# A nanobody against a Bacteroidota acyl-ACP desaturase

The target is an acyl-ACP desaturase from Bacteroidota, possibly a single domain of it. Enzymes of this family introduce double bonds into fatty acyl chains. The site is largely helical and combines nonpolar side chains with charged and polar ones.

Target sequence: MGTGSDPYRSFVYTSFQELATNVSHRRVASLSKKSGNHLLAKMCGLVAADEARHANAYKHFVTRIFELDPSEMMLAFEDMMKRKIVMPAHFLRESGMKISELWAHFSDAAQRCMVYTTQDYIDILISLIKEWGIEEISGLNNEAEKARDYLMNLPQRLQRLSERIKIPEKQYEFKWLSV

The starting binder is a 126-residue nanobody (VHH): DVQLVESGGGLVQAGGSLRVSCAASGRTSLIRAQGWFRQAPGKEREFVAAIALFTHSTYYADSVKGRFTISRDSAKNTVYLQMNSLKPEDTAVYYCAALKRDPGGGGTSFGLKIYWGQGTQVTVSS

A model of the two together, with the target as the first chain:
């Protein structure tokens, strides 16, 4: 089954991505408002609200799939987390993965500005594990039981990693917010 | 990068209707929302309406709810604002806006930026 056309994997990705962009846009909206860029704050706030509604729809779809096809949905969730979807660049560097210059620049700036951080990544993962009731899902085959174990332990592993990784220090300029 | 061109402004009597449009061209692939702001003489630019490109959800300022309708033709990359029951208070330059993320943008905005059209005048006479 190809990952590009697999709706289970796509729903996990979309759920996570929409939650991540919701966090990011809410924070840009807040920073924009504080700096007097009220027009940007308004537009980012509208988009953030839209992303929250969209994320809720996809989370609901996944909940239904866990009810109907629990083993395959669990495997899809595990696979997407192993693919490190939406993972901040400094976590990716720790894994030895090559990172595009665009994602590295984007993700590092987000971390430094507190717009999308490693803690946010971990918090989104925790929220999805809780929302989908991963611990309580029944009817899993042996492979899916192992996937659940991986997923249930992943937040703690990532939290320990985040405590060891030094965050790059940089002085921030709020040029875009002062317009 | 992205260019926004408004059209359809003009003079209309109170109670009348007018439709303005905004065509987007150039690098449109990362636009998250399109919409309209307006600016009356001596006042700050204010939000009027927006449409989110992914969900097609629409948003309106309280002052225009029930009178204005925003819509989008995705094939033409064009956003429309239908303005009904116009009031003299609606007199302003109407600016098309697009919220877009530029990949090279740094700092606290994440490359998020509003791109503006040049504006189209709407005048509502008593």
């Amino acid at each position: 089954m190809g990952t590009g056309s697999d709706p289970y994997r796509s729903f996990v990705y979309t759920s996570f991505q929409e939650l991540a962009t919701n966090v990011s846009h809410r924070r840009v909206a807040s920073l924009s408002k504080k700096s007097g860029n009220h027009l940007l704050a308004k537009m980012c706030g509208l988009v953030a609200a839209d992303e929250a509604r969209h994320a809720n729809a996809y989370k609901h779809f996944v909940t239904r799939i866990f009810e109907l096809d629990p083993s395959e949905m669990m495997l899809a969730f595990e696979d997407m987390m192993k693919r490190k979807i939406v993972m901040p660049a400094h976590f990716l560097r720790e894994s030895g993965m090559k990172i595009s210059e665009l994602w590295a620049h984007f993700s590092d700036a987000a971390q430094r500005c507190m717009v999308y951080t490693t803690q946010d990544y971990i918090d989104i993962l925790i929220s999805l594990i809780k929302e989908w009731g991963i611990e309580e899902i029944s009817g899993l085959n042996n492979e899916a039981e192992k996937a659940r174990d991986y997923l249930m332990n992943l937040p703690q592993r990532l939290q320990r990693l985040s405590e060891r990784i030094k965050i790059p220090e940089k002085q921030y300029e709020f040029k875009w917010l002062s317009v | 990068d992205v260019q926004l061109v408004e059209s359809g402004g003009g003079l209309v009597q109170a109670g009348g209707s007018l439709r303005v449009s905004c065509a987007a061209s150039g690098r449109t692939s990362l636009i998250r929302a399109q919409g309209w702001f307006r600016q009356a003489p001596g006042k700050e630019r204010e939000f009027v309406a927006a449409i989110a490109l992914f969900t097609h959800s629409t948003y309106y300022a309280d002052s225009v709810k029930g009178r204005f309708t925003i819509s989008r033709d995705s094939a033409k990359n064009t956003v429309y604002l239908q303005m009904n029951s116009l009031k003299p208070e609606d007199t302003a330059v109407y600016y098309c806006a697009a919220l877009k993320r530029d990949p090279g943008g740094g700092g606290t905005s994440f490359g998020l930026k509003i791109y503006w059209g040049q504006g189209t005048q709407v005048t509502v006479s008593s």

Numbering is sequential along each chain, not by an antibody scheme. All structures and outcomes are computed, with each effect inferred by comparing predicted interfaces. Each design mutates the best design so far, initially the starting nanobody, and is judged against it.

## Design 1

The pair p.Phe54Tyr/p.Ser109Tyr ranks far worse. In the starting binder, Phe54 of CDR2 rests against target His54, while Ser109 of CDR3 grazes target Val28 and Leu40. Both mutations add bulk, but no reliable binding mode emerges to show whether crowding is responsible.

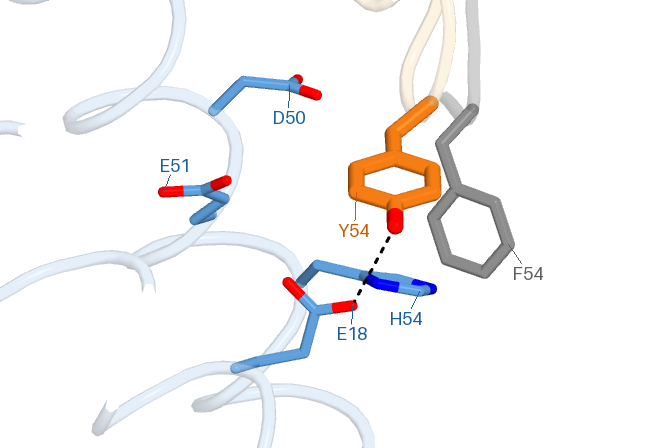
Binder p.Phe54Tyr near target Asp50, Glu51 and His54, with the old side chain gray, the new one orange and target residues blue. The close-ups each come from a single predicted structure, whose polar contacts are dashed; the description keeps to bonds found in a majority of the models.

## Design 2

With p.Ala52Gln/p.Gly104Leu, the binder scores far below the start. Its Ala52 lies against target Asp50, and its Gly104 skims target His105. Glutamine may be too long, or CDR3 may miss glycine's flexibility; the complex is too uncertain to tell.

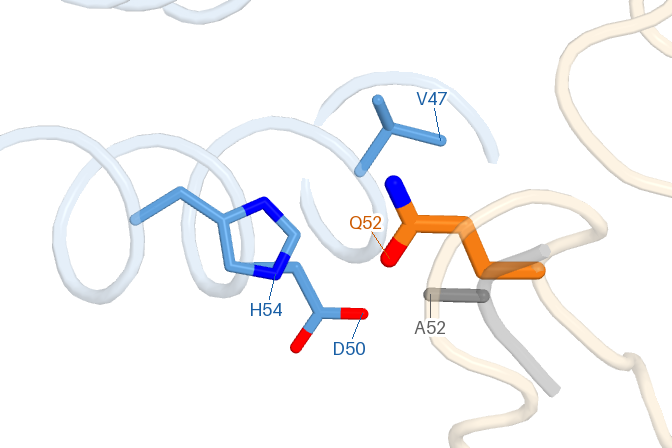
Binder p.Ala52Gln near target Val47, Asp50 and His54.

## Design 3

The combination p.Thr55Trp/p.Tyr59Met/p.Phe110Trp comes out far behind in the prediction. It removes the hydroxyls through which binder Thr55 and Tyr59 can hydrogen-bond to target Asp50. It also enlarges binder Phe110, which sits against target Phe106, Ala109, Ala110 and Val115. Without a dependable pose, no single cause can be assigned.

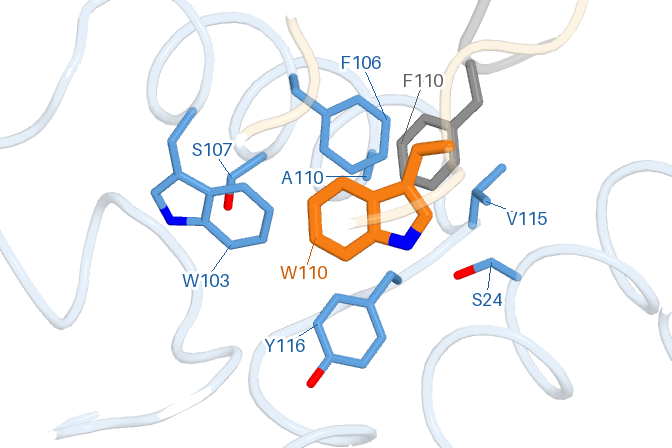
Binder p.Phe110Trp overlaid on the earlier pose, near target Phe106, Ala110 and Val115.

## Design 4

The set p.Ala52Tyr/p.Thr55Val/p.Gly104Thr is computed to be strongly unfavorable, and its placement is unresolved. Valine resembles binder Thr55 in shape but cannot keep its hydrogen bond to target Asp50. Tyrosine meanwhile introduces a large ring where only an alanine meets that aspartate.

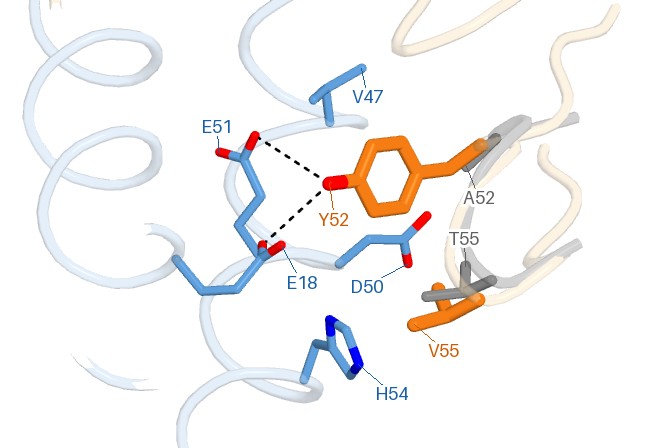
Binder p.Ala52Tyr/p.Thr55Val near target Asp50, Glu51 and His54.

## Design 5

The variant p.Arg32Leu/p.Arg101Leu/p.Thr108Leu is far inferior by the score. Leucine can reproduce neither the salt bridge from binder Arg32 (CDR1) to target Glu51 nor the hydrogen bond from binder Arg101 (CDR3) to target His25. Binder Thr108 makes only marginal contact beforehand. No trustworthy pose shows what the leucines offer in return.

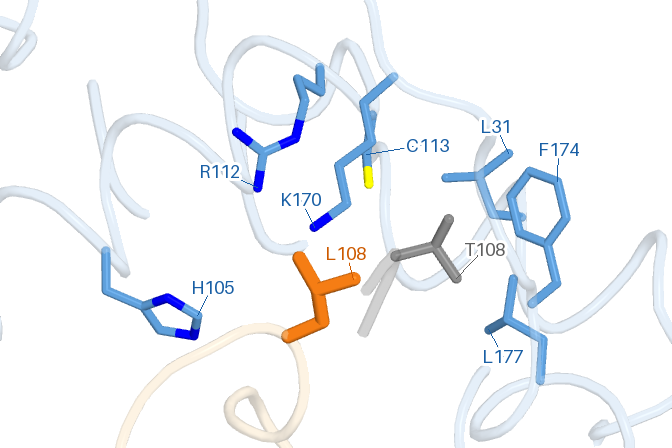
Binder p.Thr108Leu overlaid on the earlier pose, near target Leu31, Arg112 and Cys113.

## Design 6

Introducing p.Tyr59Gln/p.Leu99Pro gives a far worse ranking and no credible complex. Binder Tyr59 covers target Leu46, and binder Leu99 nestles against target Met43, Cys44 and Val47. Both replacements offer less nonpolar surface, and proline also constrains the CDR3 backbone.

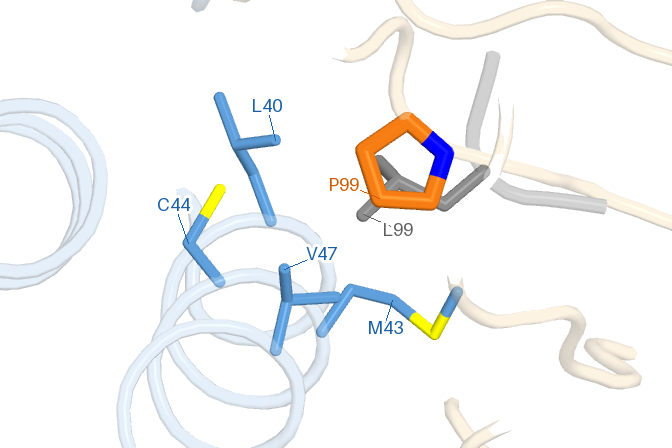
Binder p.Leu99Pro near target Met43, Cys44 and Val47.

## Design 7

The pair p.Arg32Met/p.Tyr59Ile scores far below the start. These nonpolar side chains give up the binder's salt bridge to target Glu51 and the tyrosine's hydrogen bonds to target Asp50 and Arg53. The predicted arrangement is unreliable, so any compensating packing is unknown.

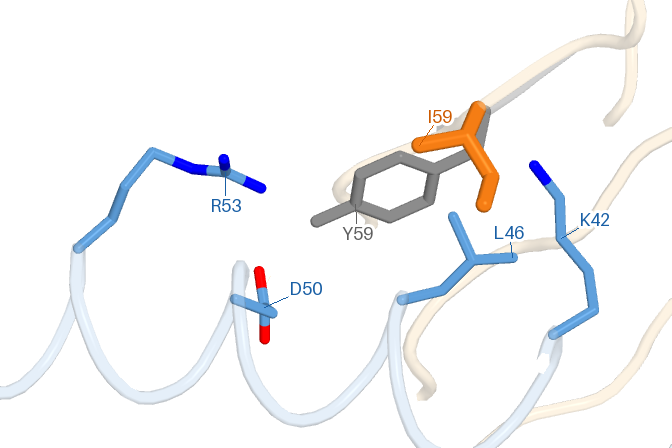
Binder p.Tyr59Ile overlaid on the earlier pose, near target Leu46, Asp50 and Arg53.

## Design 8

With p.Thr55Gln/p.Ser57Arg/p.Leu99Phe, the design falls far behind and lacks a well-defined pose. Binder Thr55 and Ser57 both hydrogen-bond to target Asp50, and their longer replacements may overshoot it despite suitable chemistry. Phenylalanine may also fit poorly where leucine meets target Met43.

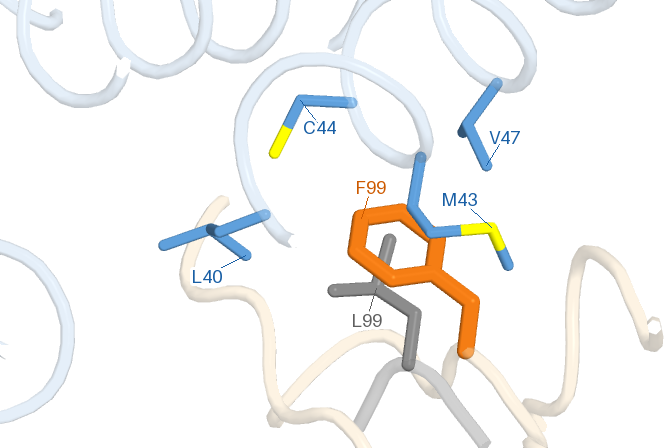
Binder p.Leu99Phe near target Met43, Cys44 and Val47.

## Design 9

The combination p.Tyr59Ile/p.Gly107Met/p.Phe110Gln ranks far worse. It removes two binder rings, one against target Leu46 and the other against target Phe106 and Val115, and enlarges a glycine near target Cys113. Lost aromatic packing is a plausible cause, although no convincing pose supports it.

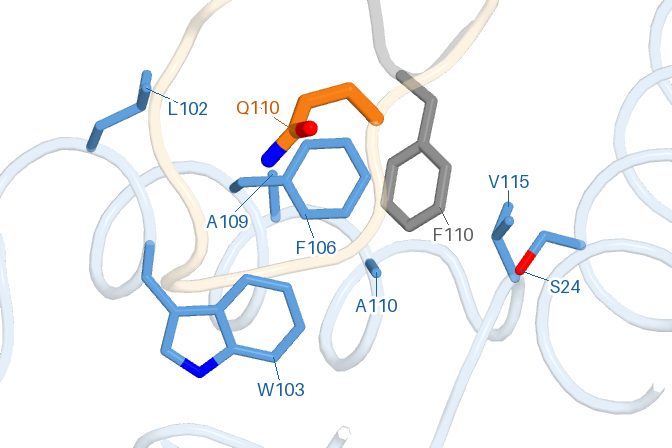
Binder p.Phe110Gln overlaid on the earlier pose, near target Phe106, Ala109 and Val115.

## Design 10

The set p.Ala33Leu/p.Thr55Trp/p.Phe110Trp ranks better and becomes the best design so far. Where alanine hardly reaches the target, binder Leu33 packs against Met43, Leu46 and Val47. Binder Trp55 trades threonine's hydrogen bond to target Asp50 for one to Glu18, and spreads across Thr14, His54 and Tyr58. Binder Trp110 leaves phenylalanine's partners for target Val28, Leu31, Ser32 and Cys113.

Design 3 has both tryptophans too, so their value appears to depend on context: adding Leu33, keeping Tyr59, or both.

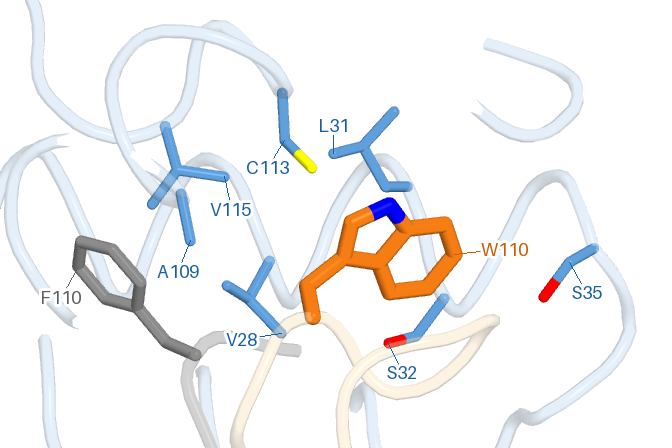
Binder p.Phe110Trp near target Val28, Leu31, Ser32 and Cys113.

## Design 11

The pair p.Trp55Ser/p.Leu99Phe is far inferior to design 10 by the score, with no secure placement. Serine cannot span the target surface from Thr14 to Tyr58 as tryptophan does. As in design 8, phenylalanine replaces the leucine beside target Met43, but neither design tests that mutation alone.

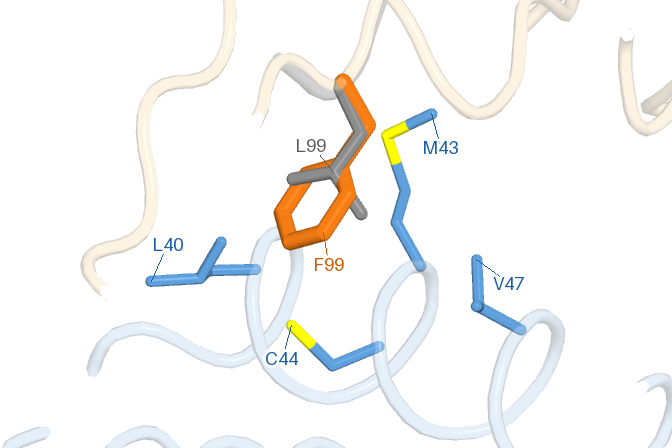
Binder p.Leu99Phe overlaid on the earlier pose, near target Met43, Cys44 and Val47.

## Design 12

With p.Tyr59Met/p.Gly107Val, the binder comes out ahead in the prediction, and both mutations carry forward. Binder Met59 keeps the packing on target Leu46 but loses tyrosine's hydrogen bonds to Asp50 and Arg53, which are evidently dispensable here. Binder Val107 only brushes the target, while Trp110 gains target Ser24 and loses Leu31 and Cys113. These contacts do not readily explain the improvement.

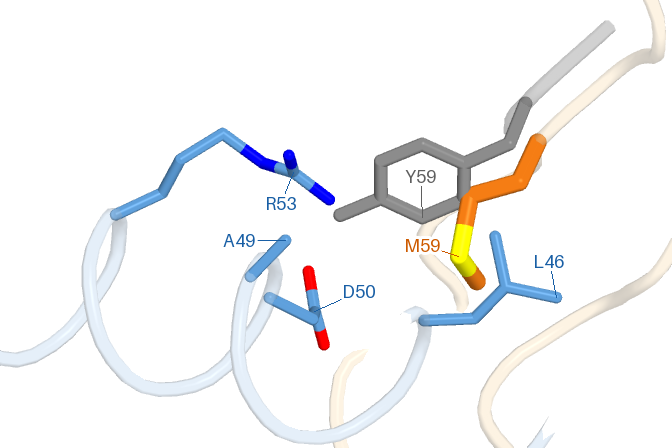
Binder p.Tyr59Met near target Leu46, Asp50 and Arg53.

## Design 13

The variant p.Leu33Thr/p.Asp102Val/p.Ile114Lys scores far below design 12, and its pose is doubtful. Binder Asp102 is peripheral, but Leu33 and Ile114 together cover target Leu39, Leu40, Met43, Leu46 and Val47. A small polar residue and a charged one probably suit this hydrophobic stretch poorly.

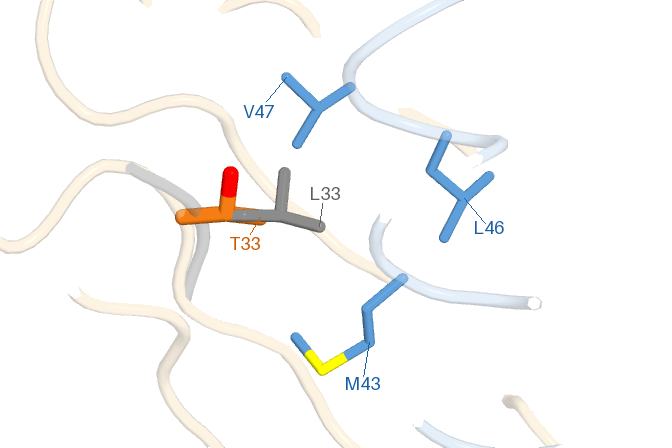
Binder p.Leu33Thr overlaid on the earlier pose, near target Met43, Leu46 and Val47.

## Design 14

The set p.Asp102Ser/p.Val107Gly/p.Trp110Tyr ranks about level with design 12, which remains the best design so far. The pose shifts, and binder positions 102 and 107 lose their faint contacts. Binder Tyr110 lacks tryptophan's hydrogen bond to the backbone of target Phe106 but packs on Val28 and Leu31, suggesting that another aromatic ring can serve.

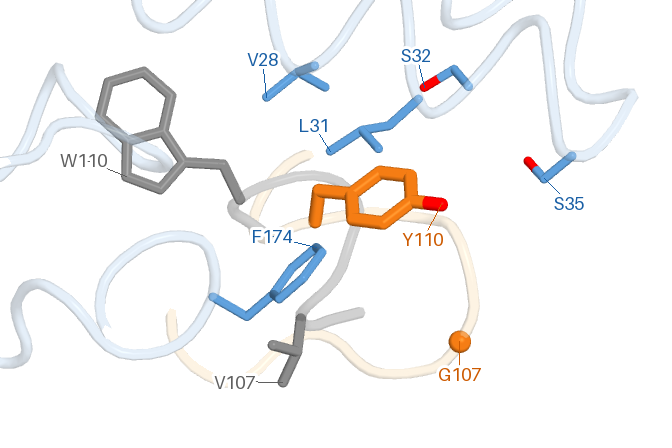
Binder p.Trp110Tyr/p.Val107Gly near target Val28, Leu31 and Phe174, with the old binder overlaid on the new pose.

## Design 15

The combination p.Asp102Val/p.Val107Ile/p.Ile114Ser is computed to be strongly unfavorable. Binder Ser114 scarcely reaches target Met43, whereas isoleucine also covers Leu39 and Leu40. In the shifted pose, binder Ile107 meets target Ala104, Val102 has no lasting contact, and Trp55 loses target Thr14 and Tyr58. The lost packing plausibly outweighs the gains.

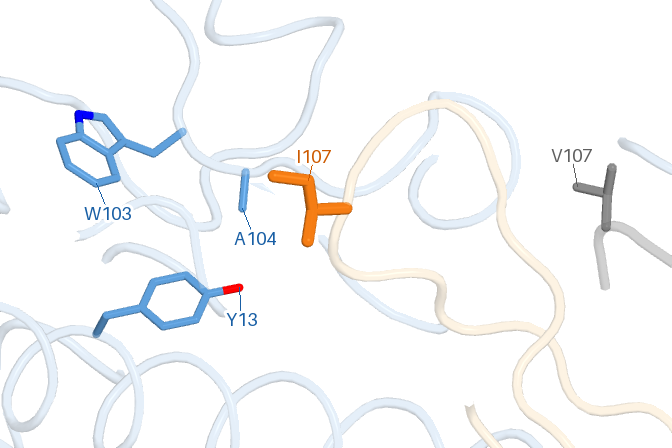
Binder p.Val107Ile near target Trp103 and Ala104, with the old binder overlaid on the new pose.

## Design 16

Introducing p.Trp55Tyr/p.Gly111Pro/p.Leu112Phe makes the ranking far worse. Binder Tyr55 keeps the hydrogen bond to target Glu18 and the contact with His54, but misses Thr14 and Tyr58. As the pose moves, binder Phe112 loses leucine's contact with target Val28, and Pro111 makes no steady contact. Preserving the hydrogen bond is not enough in this combination.

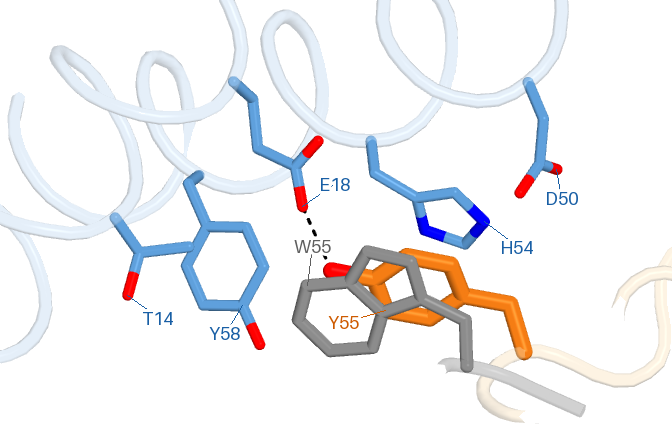
Binder p.Trp55Tyr near target Thr14, Glu18, His54 and Tyr58.

## Design 17

The set p.Arg32Ile/p.Ala52Thr/p.Arg101Tyr is superior to design 12 by the score and is carried forward. Binder Ile32 exchanges the salt bridge to target Glu51 for packing on Val47. Binder Thr52 adds a hydrogen bond to target Asp50, which alanine only grazes. Binder Tyr101 leaves arginine's partner, target Phe106, to hydrogen-bond with His25 and lie against Ala109, Arg112 and Cys113.

The pose adjusts, bringing binder Leu30 onto target Arg112 and binder Trp110 onto target Leu31 and Ser32. The gain belongs to the three mutations together, but shows that neither binder arginine is indispensable.

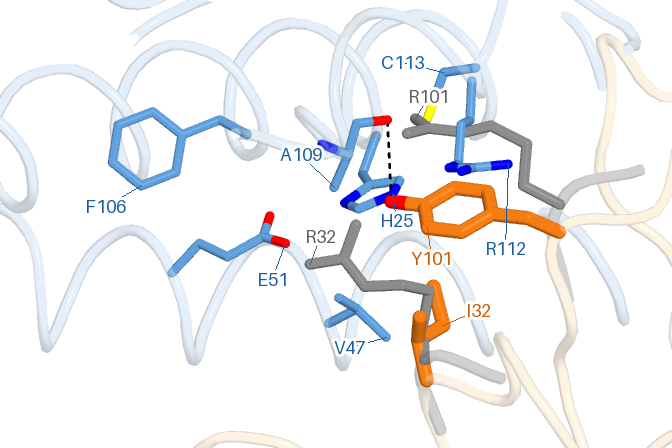
Binder p.Arg101Tyr/p.Arg32Ile near target His25, Val47, Glu51 and Arg112.

## Design 18

The pair p.Ser109Gly/p.Trp110Glu scores far below design 17. Neither new residue keeps a steady contact. Binder Ser109 contributes little direct packing beforehand, whereas Trp110 covers target Val28, Leu31, Ser32 and Val115. Replacing that ring with a carboxylate beside a mostly nonpolar surface is the likelier cause.

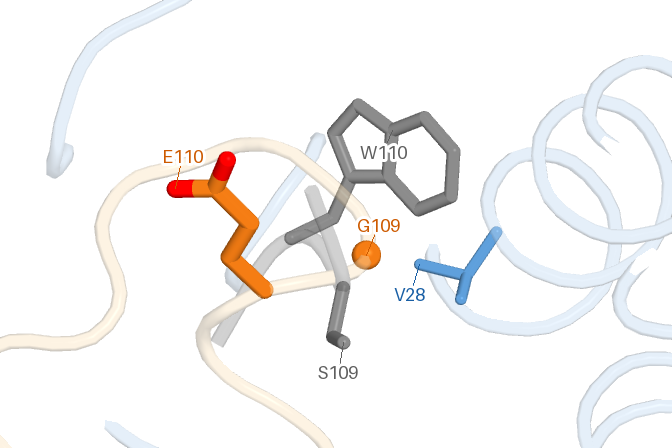
Binder p.Trp110Glu/p.Ser109Gly near target Val28, with the old binder overlaid on the new pose.

## What the predictions favor

Design 17 is the best overall, ranking far better than the start with a confidently predicted interface. It combines the mutations of designs 10, 12 and 17.

Final sequence: DVQLVESGGGLVQAGGSLRVSCAASGRTSLIILQGWFRQAPGKEREFVAAITLFWHSTMYADSVKGRFTISRDSAKNTVYLQMNSLKPEDTAVYYCAALKYDPGGGVTSWGLKIYWGQGTQVTVSS

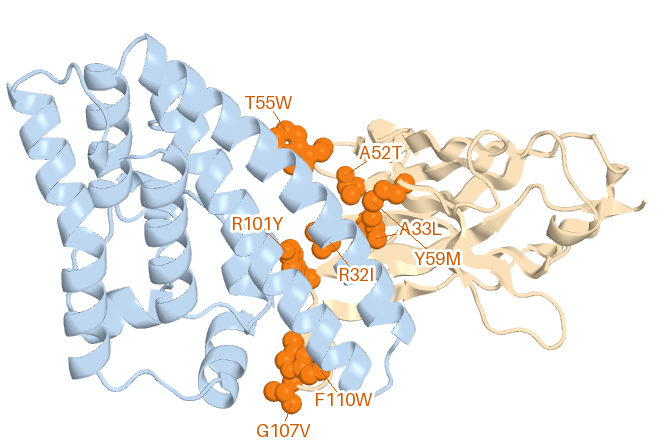
The final complex, with the target pale blue, the binder pale orange and side chains that differ from the start as orange spheres.

The predictions favor hydrophobic coverage of the target helix from Leu39 to Val47. Binder Ile32, Leu33, Met59, Leu99 and Ile114 supply it, supported by framework Phe37, Phe47 and Trp116. Target Asp50 is well served by short hydroxyl side chains at binder positions 52 and 57.

Aromatic binder residues carry the flanks. Trp55 joins broad packing with a hydrogen bond to target Glu18, and Tyr101 links target His25 to the surface around Arg112. Position 110 suits tryptophan, or perhaps tyrosine, against target Val28 and Leu31.

Since mutations are always tested in groups, the cautions are inferences. The predictions argue against polar or charged residues at binder positions 33 and 114, glutamine or glutamate at 110, proline or phenylalanine at 99, bulky residues at 52, and replacing Trp55 with something smaller.